User: The target is HypA from Aeromonas hydrophila subsp. hydrophila, a hydrogenase maturation factor. Where does this nanobody sit on it?

Target: MHEMSLAMAAIDLAAEQATQRGFTKVTALWLEVGSFSCVDPDTIAFCFEAAAKGTAVEGAQLHFQHQAAEAWCYDCNKTVTLTERGQACPECGGYKLRVAQGDSLRITDIEVS

Starting nanobody: EVKLVESGGGLVQPGGSLRLSCAASGFTFSDYDMGWYRQTPGKQRDLVADITTGGLATYGDSVKGRFTISRDNTKNTVYLQMNSLKPEDTAVYYCARISLPGGRISYYWGQGTQVTVSS

In silico complex, binder last:
């Protein structure tokens, strides 16, 4: 259901943005998926197809891209790139990390007609 | 490198006011529509306001009459003046650069700034 809620939110935003700019149809949607996101792309795609029926987004192609996970390391006083949840800082081995990005799902592009 | 840096968020009492700023760099600011969006936990990201390159503003229904978007092309900054704030305005507010290349609407999102309206 988490994926269904995200799919519905993406569809609503995409349809609204297309309409506001004078378009009537969304033909494709690009989603950026954070490396730490619990989101399953196949599940989102399934939810998207079901939720898009009857909307301006129905039949749109869905594309996924990775967003690199970044965190502030308090021991190093700098931003580091992480590849796994719970990972130690790759620079110092410490665990005093605050995730700055890479744990979300967001729209980057909407193709319209 | 494109950057959008939001500021001005914070804790405010109901009925209060806040002004958000979004400082933009790494692109020709005057060539892009800009916007403010907000998101609460468990809800979708909603349009708060956007503003075209020519200064035409559009607002979400829940903020009309209370919020004003503006832009200053000499400072590469977009603003959101928020008046008469309500608890339901509590959200993370995101600045967005919006471009319209050939049949596409493309977004670049800022990191967001928290606005909390609570007594």
């Amino acid at each position: 259901m988490h994926e269904m809620s995200l799919a519905m939110a993406a569809i609503d935003l995409a349809a609204e943005q297309a309409t506001q700019r004078g378009f009537t149809k969304v033909t494709a949607l690009w989603l950026e998926v954070g490396s730490f996101s619990c989101v399953d792309p196949d599940t989102i795609a399934f939810c998207f197809e079901a939720a898009a029926k009857g909307t301006a987004v129905e039949g749109a192609q869905l594309h996924f891209q990775h967003q690199a996970a970044e965190a502030w390391c308090y021991d190093c006083n700098k931003t580091v790139t992480l590849t796994e949840r719970g990972q130690a800082c790759p620079e110092c081995g410490g665990y005093k990390l605050r995730v700055a990005q890479g744990d979300s799902l967001r729209i980057t592009d909407i193709e319209v007609s | 490198e494109v950057k959008l840096v939001e500021s001005g968020g914070g804790l405010v009492q109901p009925g209060g006011s806040l002004r958000l700023s979004c400082a933009a760099s790494g692109f020709t600011f005057s060539d892009y529509d800009m916007g403010w969006y907000r998101q609460t936990p468990g809800k979708q990201r909603d349009l708060v306001a956007d503003i075209t390159t020519g200064g035409l503003a559009t607002y979400g229904d829940s903020v009309k009459g209370r919020f004003t978007i503006s832009r200053d092309n000499t400072k590469n900054t977009v603003y959101l003046q928020m008046n008469s704030l309500k608890p339901e305005d509590t959200a993370v507010y995101y600045c967005a650069r919006i471009s319209l290349p050939g049949g596409r609407i493309s977004y670049y999102w800022g990191q967001g700034t928290q606005v909390t309206v609570s007594s």

Reply: It is modelled against a target helix carrying Q17, Q20 and R21, and a strand running from L105 to V112. The binder's CDR3 pairs with that strand through backbone hydrogen bonds, while CDR2 meets the helix. Numbering is sequential along each chain, not an antibody scheme. All structures and outcomes here are computed, and only experiments could confirm them.

User: What does R104Y do in the first round?

Reply: R104, in CDR3, rests against target W30 and D109. With tyrosine, predicted affinity falls sharply, and the variant cannot be placed reliably. Arginine may suit this spot because it offers a positive charge to both an aromatic ring and an acid.

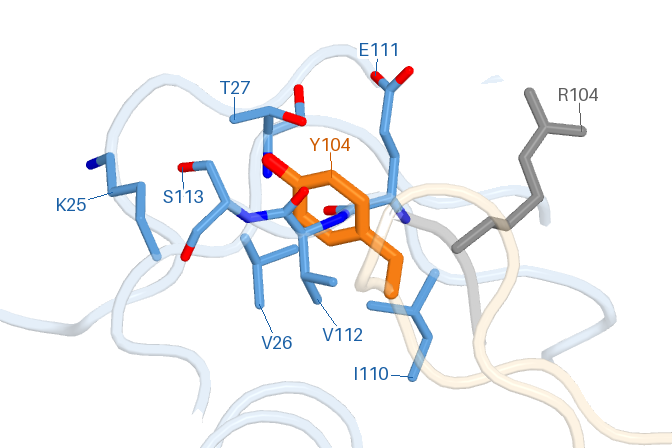
R104Y is overlaid on the earlier pose near target I110, E111 and V112, with the old side chain gray, the new one orange and target residues blue. Only one of the repeated predictions is pictured each time, with dashes for its possible hydrogen bonds; the text counts only contacts that most of the models share.

User: How about D33G+D50Q+I98F+I105L?

Reply: D33 in CDR1 and I98 in CDR3 graze target R21, D50 in CDR2 forms a salt bridge with it, and I105 in CDR3 lies against target Q17 and R21. Computed binding goes down. No dependable pose emerges, though removing acids near R21 is a plausible cost.

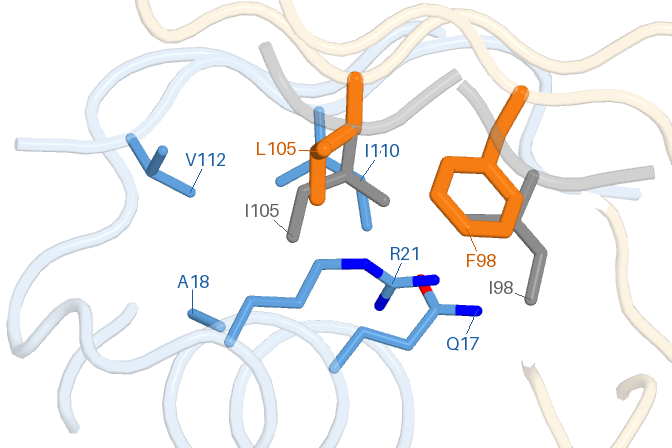
I105L and I98F are shown with target Q17, R21 and I110.

User: And G103I?

Reply: G103, in CDR3, makes only a backbone hydrogen bond to target V112. The modelled interaction gets stronger, making this the incumbent, the best design so far. Isoleucine keeps that bond and adds packing against target E111 and V112, which probably explains the gain. Binder L100 also shifts from target R21 to F23.

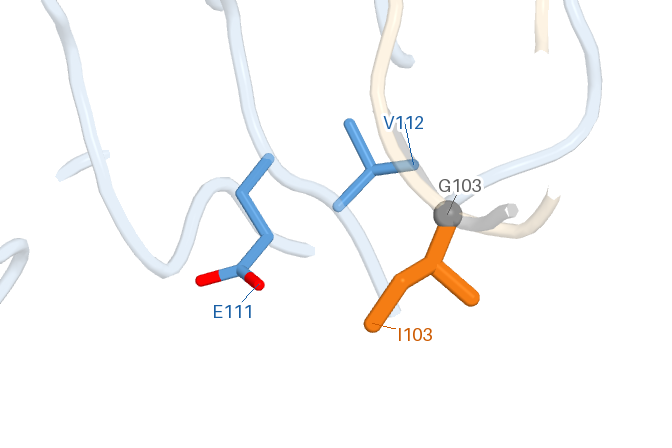
G103I appears beside target E111 and V112.

User: What comes of D50Q+L100F+S106Y+Y107H?

Reply: D50 pairs with target R21. In CDR3, L100 touches target F23, S106 hydrogen-bonds to target D109, and Y107 bonds to target Q17 while covering target I107 and I110. The predicted loss is large. With no trustworthy pose, it cannot be traced to any one substitution.

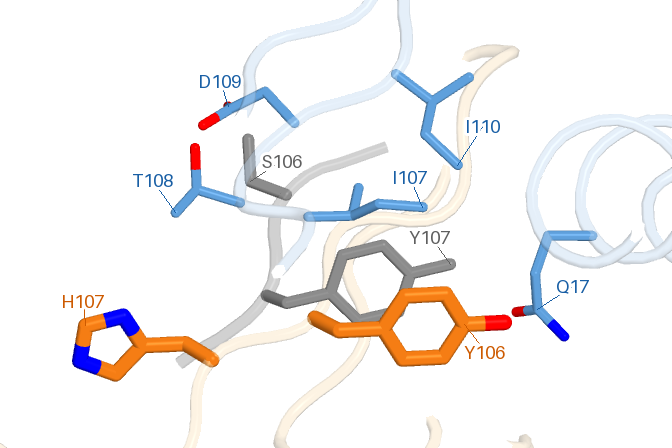
Y107H and S106Y are overlaid on the earlier pose near target Q17, I107 and D109.

User: What about I105V?

Reply: I105 leans on target R21, and its backbone pairs with target I110. Predicted affinity falls steeply, leaving the binder's placement uncertain. Valine is only one carbon smaller, so reach toward the helix may matter here.

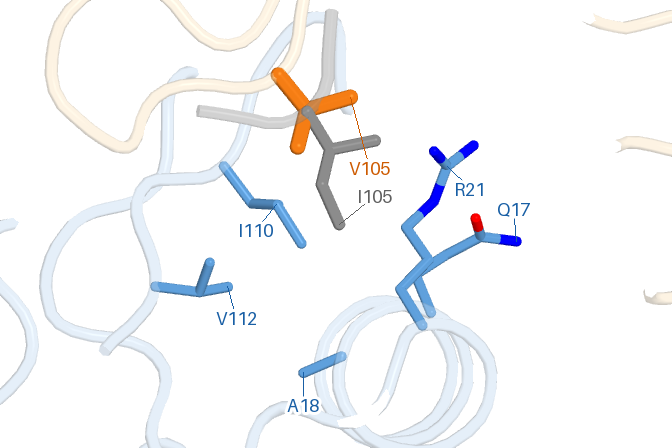
I105V is shown among target Q17, A18, R21 and I110.

User: How does S99E+G102R+I103G+S106H fare?

Reply: S99 and G102, in CDR3, have no stable target contact; I103 lies against target E111 and V112, and S106 bonds to target D109. The modelled interaction gets weaker. H106 keeps the D109 bond and adds one to the backbone of target T108, while E99 and R102 find no lasting partner. The packing from I103 disappears, as does that of binder L100 on target F23, but the cause is not isolated.

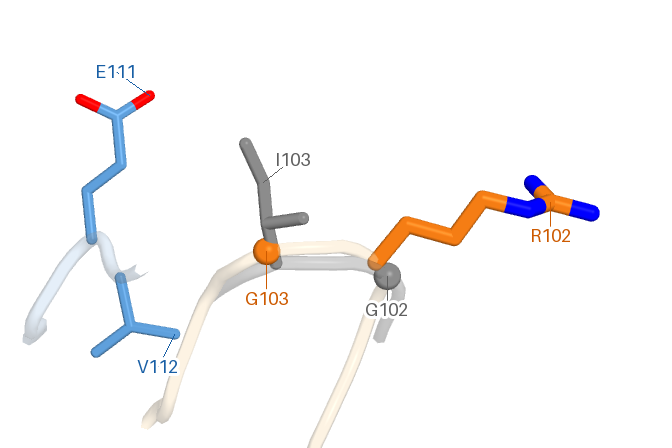
I103G and G102R are shown with target E111 and V112.

User: And I98F+I103Y?

Reply: I98 brushes target R21, and I103 covers target E111 and V112. Computed binding goes far down, without a reliable structure to inspect. One or both rings may be too bulky for the space.

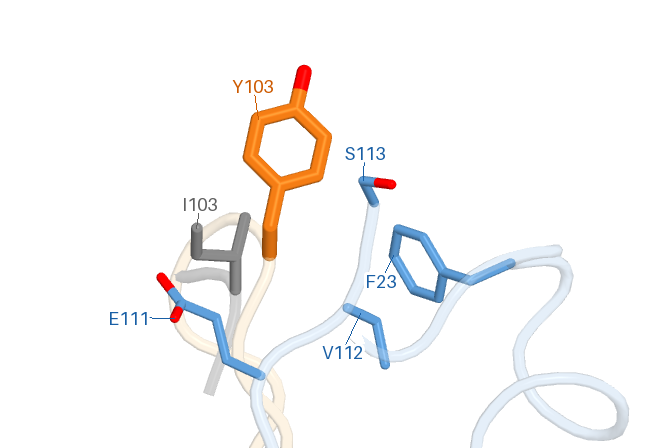
I103Y appears near target F23, E111 and V112.

User: What happens with L56I+I103G?

Reply: L56, in CDR2, makes no lasting contact, while I103 sits against target E111 and V112. Predicted affinity is about unchanged, so the incumbent stays. G103 loses the packing but keeps its backbone bond, and binder L100 returns to target R21. Despite its earlier gain, isoleucine at 103 seems dispensable in this combination.

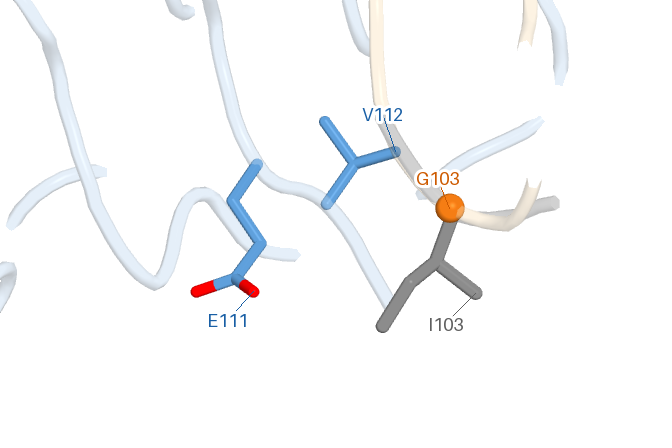
I103G is shown beside target E111 and V112.

User: What does L100G do?

Reply: L100 touches target F23 in the incumbent. The result is a large predicted loss, with no clear pose. Glycine removes a hydrophobic side chain and may also loosen CDR3.

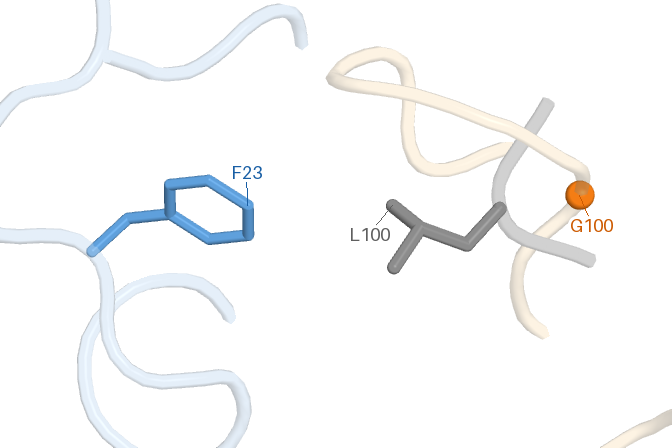
L100G is shown with target F23.

User: How about D33E+T58H?

Reply: In the incumbent, D33 forms a salt bridge with target R21, and T58 in CDR2 rests on target Q20. Predicted affinity rises, and both substitutions carry forward. E33 keeps the bridge, while H58 packs against Q20 and adds a hydrogen bond to it. Longer side chains may reach the helix more comfortably, though neither is tested alone.

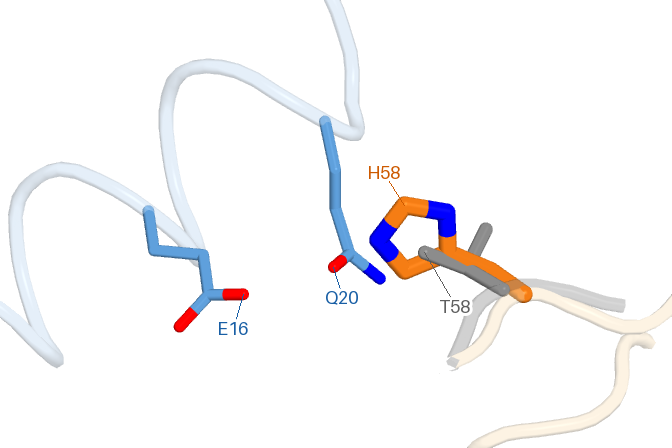
T58H appears near target E16 and Q20.

User: And T52S+L56T+H58Y+I103G?

Reply: T52 and L56, in CDR2, lack steady contacts; H58 bonds to target Q20, and I103 covers target E111 and V112. Computed binding goes up, and all four enter the incumbent. Y58 lies on Q20 without the hydrogen bond, G103 keeps only its backbone bond, and S52 and T56 still have no stable partner. Binder I105 gains packing on target Q17, but the contacts do not clearly explain the improvement.

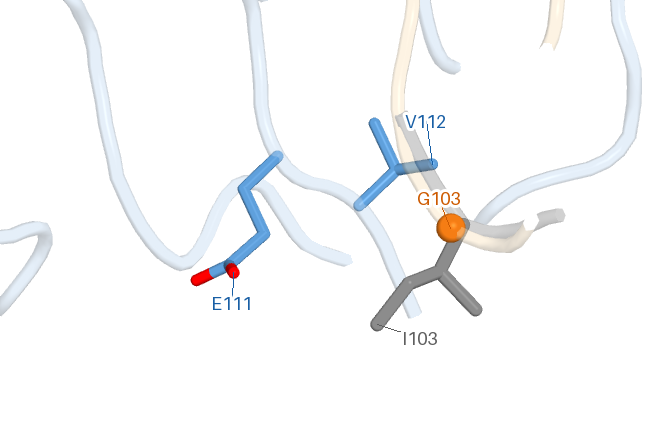
I103G is drawn with target E111 and V112.

User: What does S106H do alone?

Reply: S106 hydrogen-bonds to target D109. The modelled interaction holds about level, and serine stays. Histidine keeps the bond and adds packing on D109, suggesting that extra contact here brings little.

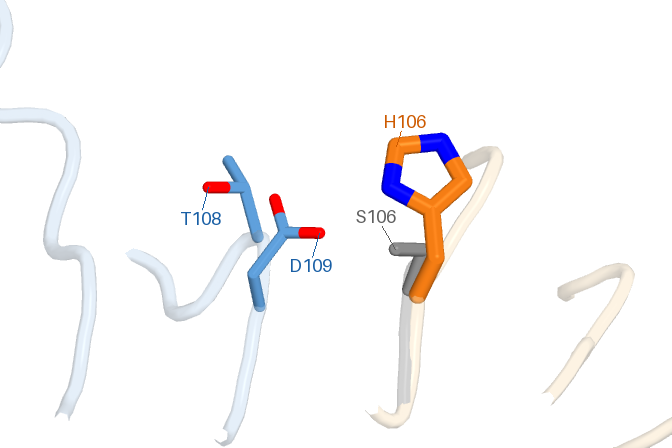
S106H is shown beside target T108 and D109.

User: What about L100Y+I105M?

Reply: L100 now rests on target R21, and I105 on target Q17. This round brings a predicted loss. Y100 reaches target R21 and F23, and M105 touches target Q17, R21 and I110, so the broader contacts do not explain it. Perhaps flexible methionine supports the paired strand less well than branched isoleucine.

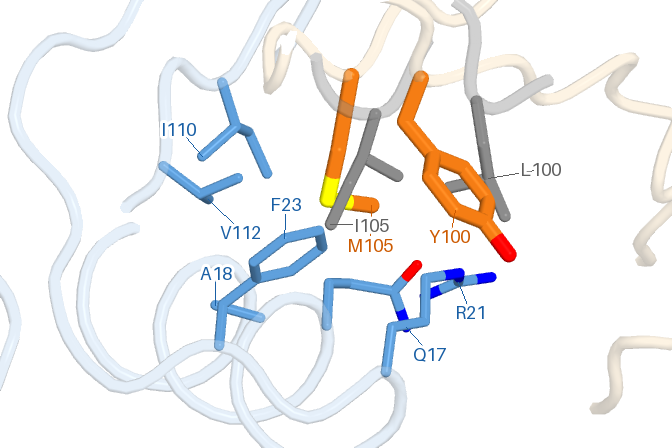
I105M and L100Y are shown among target Q17, R21, F23 and I110.

User: How does E33Q+D50E+R104M+Y107V fare?

Reply: E33 and D50 both pair with target R21, R104 lies on target W30 and D109, and Y107 spans target Q17, I107 and I110. Predicted affinity falls a long way, and no credible pose results. Losing R104 is already costly in the first round, though any of these substitutions could contribute.

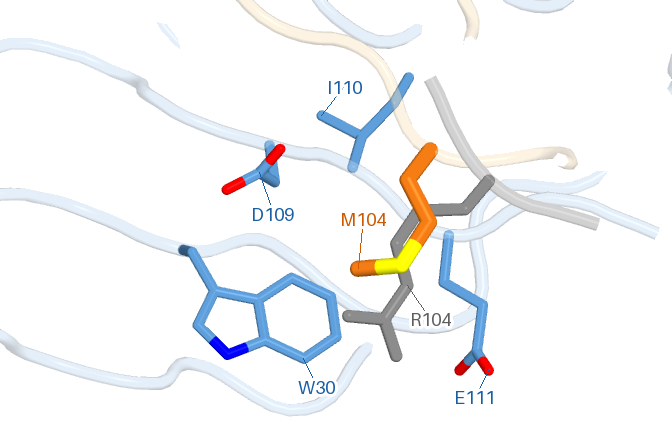
R104M appears near target W30 and D109.

User: And Y58R+I105M+S106T+Y107L?

Reply: Y58 touches target Q20, I105 target Q17, and S106 target D109; Y107 links target Q17 with the strand. The modelled interaction gets much weaker. M105 and T106 add packing, but L107 retains only its backbone bond to target T108. R58 bonds to the backbone of Q20 while bringing positive charge close to target R21, and binder D50 loses its hydrogen bond to Q20. Repulsion and the lost Y107 contacts are likely contributors.

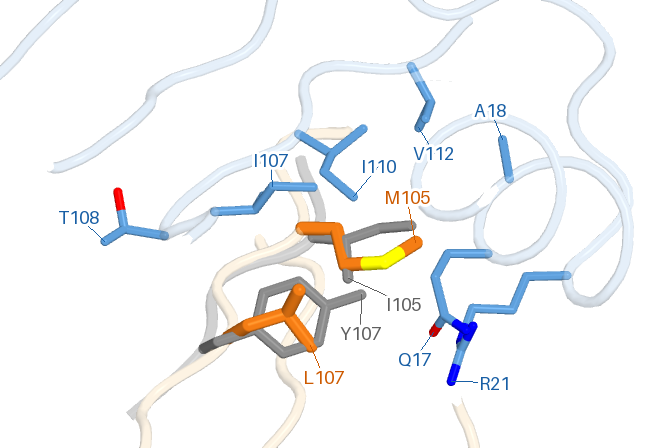
I105M and Y107L are shown with target Q17, R21, I107 and I110.

User: What comes of E33D+T56L+Y58L+G102R?

Reply: E33 pairs with target R21 and Y58 rests on target Q20, while T56 and G102 have no regular partner. Computed binding goes down sharply. D33 and L58 preserve those contacts, and L56 and R102 add none. Elsewhere, binder Y37 loses packing on target Q17 and binder D50 loses its bond to Q20, hinting at a poorer fit along the helix, although the size of the loss is hard to explain.

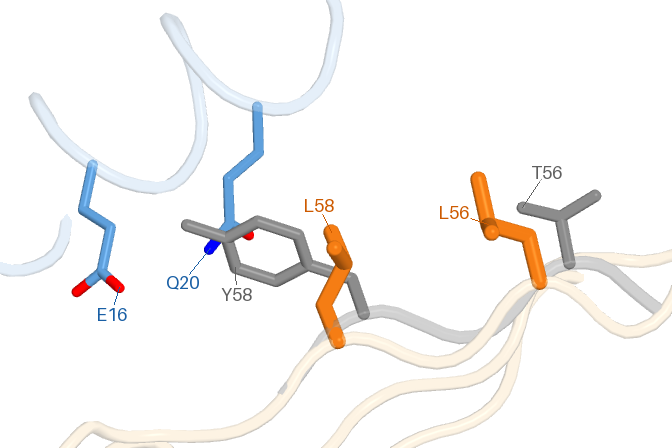
Y58L and T56L appear near target E16 and Q20.

User: What about D50Y+Y107K?

Reply: D50 engages target Q20 and R21, and Y107 contacts target Q17, I107 and I110. There is a large predicted loss, and the pose is unresolved. Removing a salt bridge and putting a charge beside hydrophobic residues could both hurt.

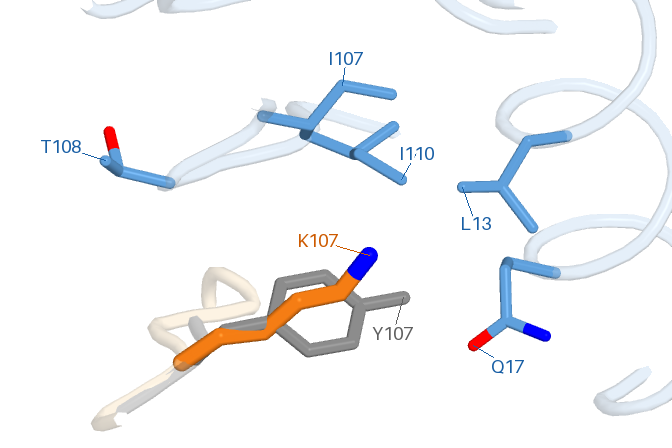
Y107K is overlaid on the earlier pose near target L13, Q17, I107 and I110.

User: Which design is best overall, and what does this target want?

Reply: The best carries D33E+T52S+L56T+T58Y relative to the start, with position 103 back to glycine. Its predicted gain over the start is large, and confidence in the modelled interface is moderate.

Final nanobody: EVKLVESGGGLVQPGGSLRLSCAASGFTFSDYEMGWYRQTPGKQRDLVADISTGGTAYYGDSVKGRFTISRDNTKNTVYLQMNSLKPEDTAVYYCARISLPGGRISYYWGQGTQVTVSS

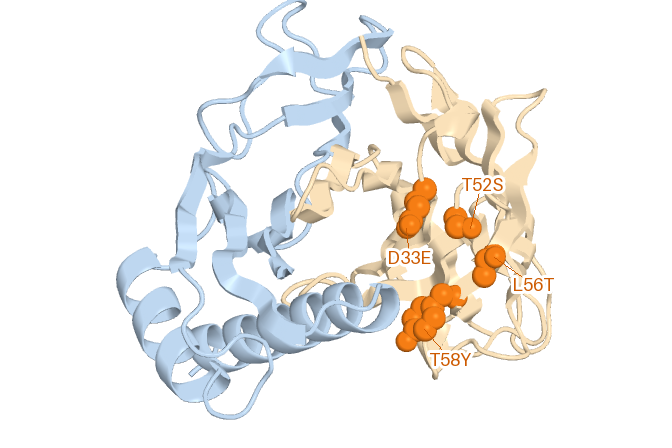
The whole final complex shows the target in pale blue and the binder in pale orange, with side chains that differ from the start as orange spheres.

The predictions favor a CDR3 whose backbone at 103, 105 and 107 pairs with target V112, I110 and T108. Single substitutions support keeping arginine at binder 104 against target W30 and D109, isoleucine at 105 facing the helix, and leucine at 100 near target R21 and F23. Tyrosine at binder 107 supplies both a hydrogen bond and hydrophobic packing; every replacement accompanies a predicted loss, though always alongside other substitutions.

On the helix, they favor acids at binder 33 and 50 around target R21, and a ring at 58 against target Q20, again on evidence from combined substitutions. Binder framework residues Y37, Q44 and W109 also touch the target but are never varied. Binder 103 accommodates glycine or isoleucine, and 106 serine or histidine.

The predictions argue against trimming binder 100 or 105 or placing tyrosine at 104 and, less directly, against phenylalanine at 98, arginine at 102 and positive charge near target R21. Added contacts alone do not ensure stronger predicted binding.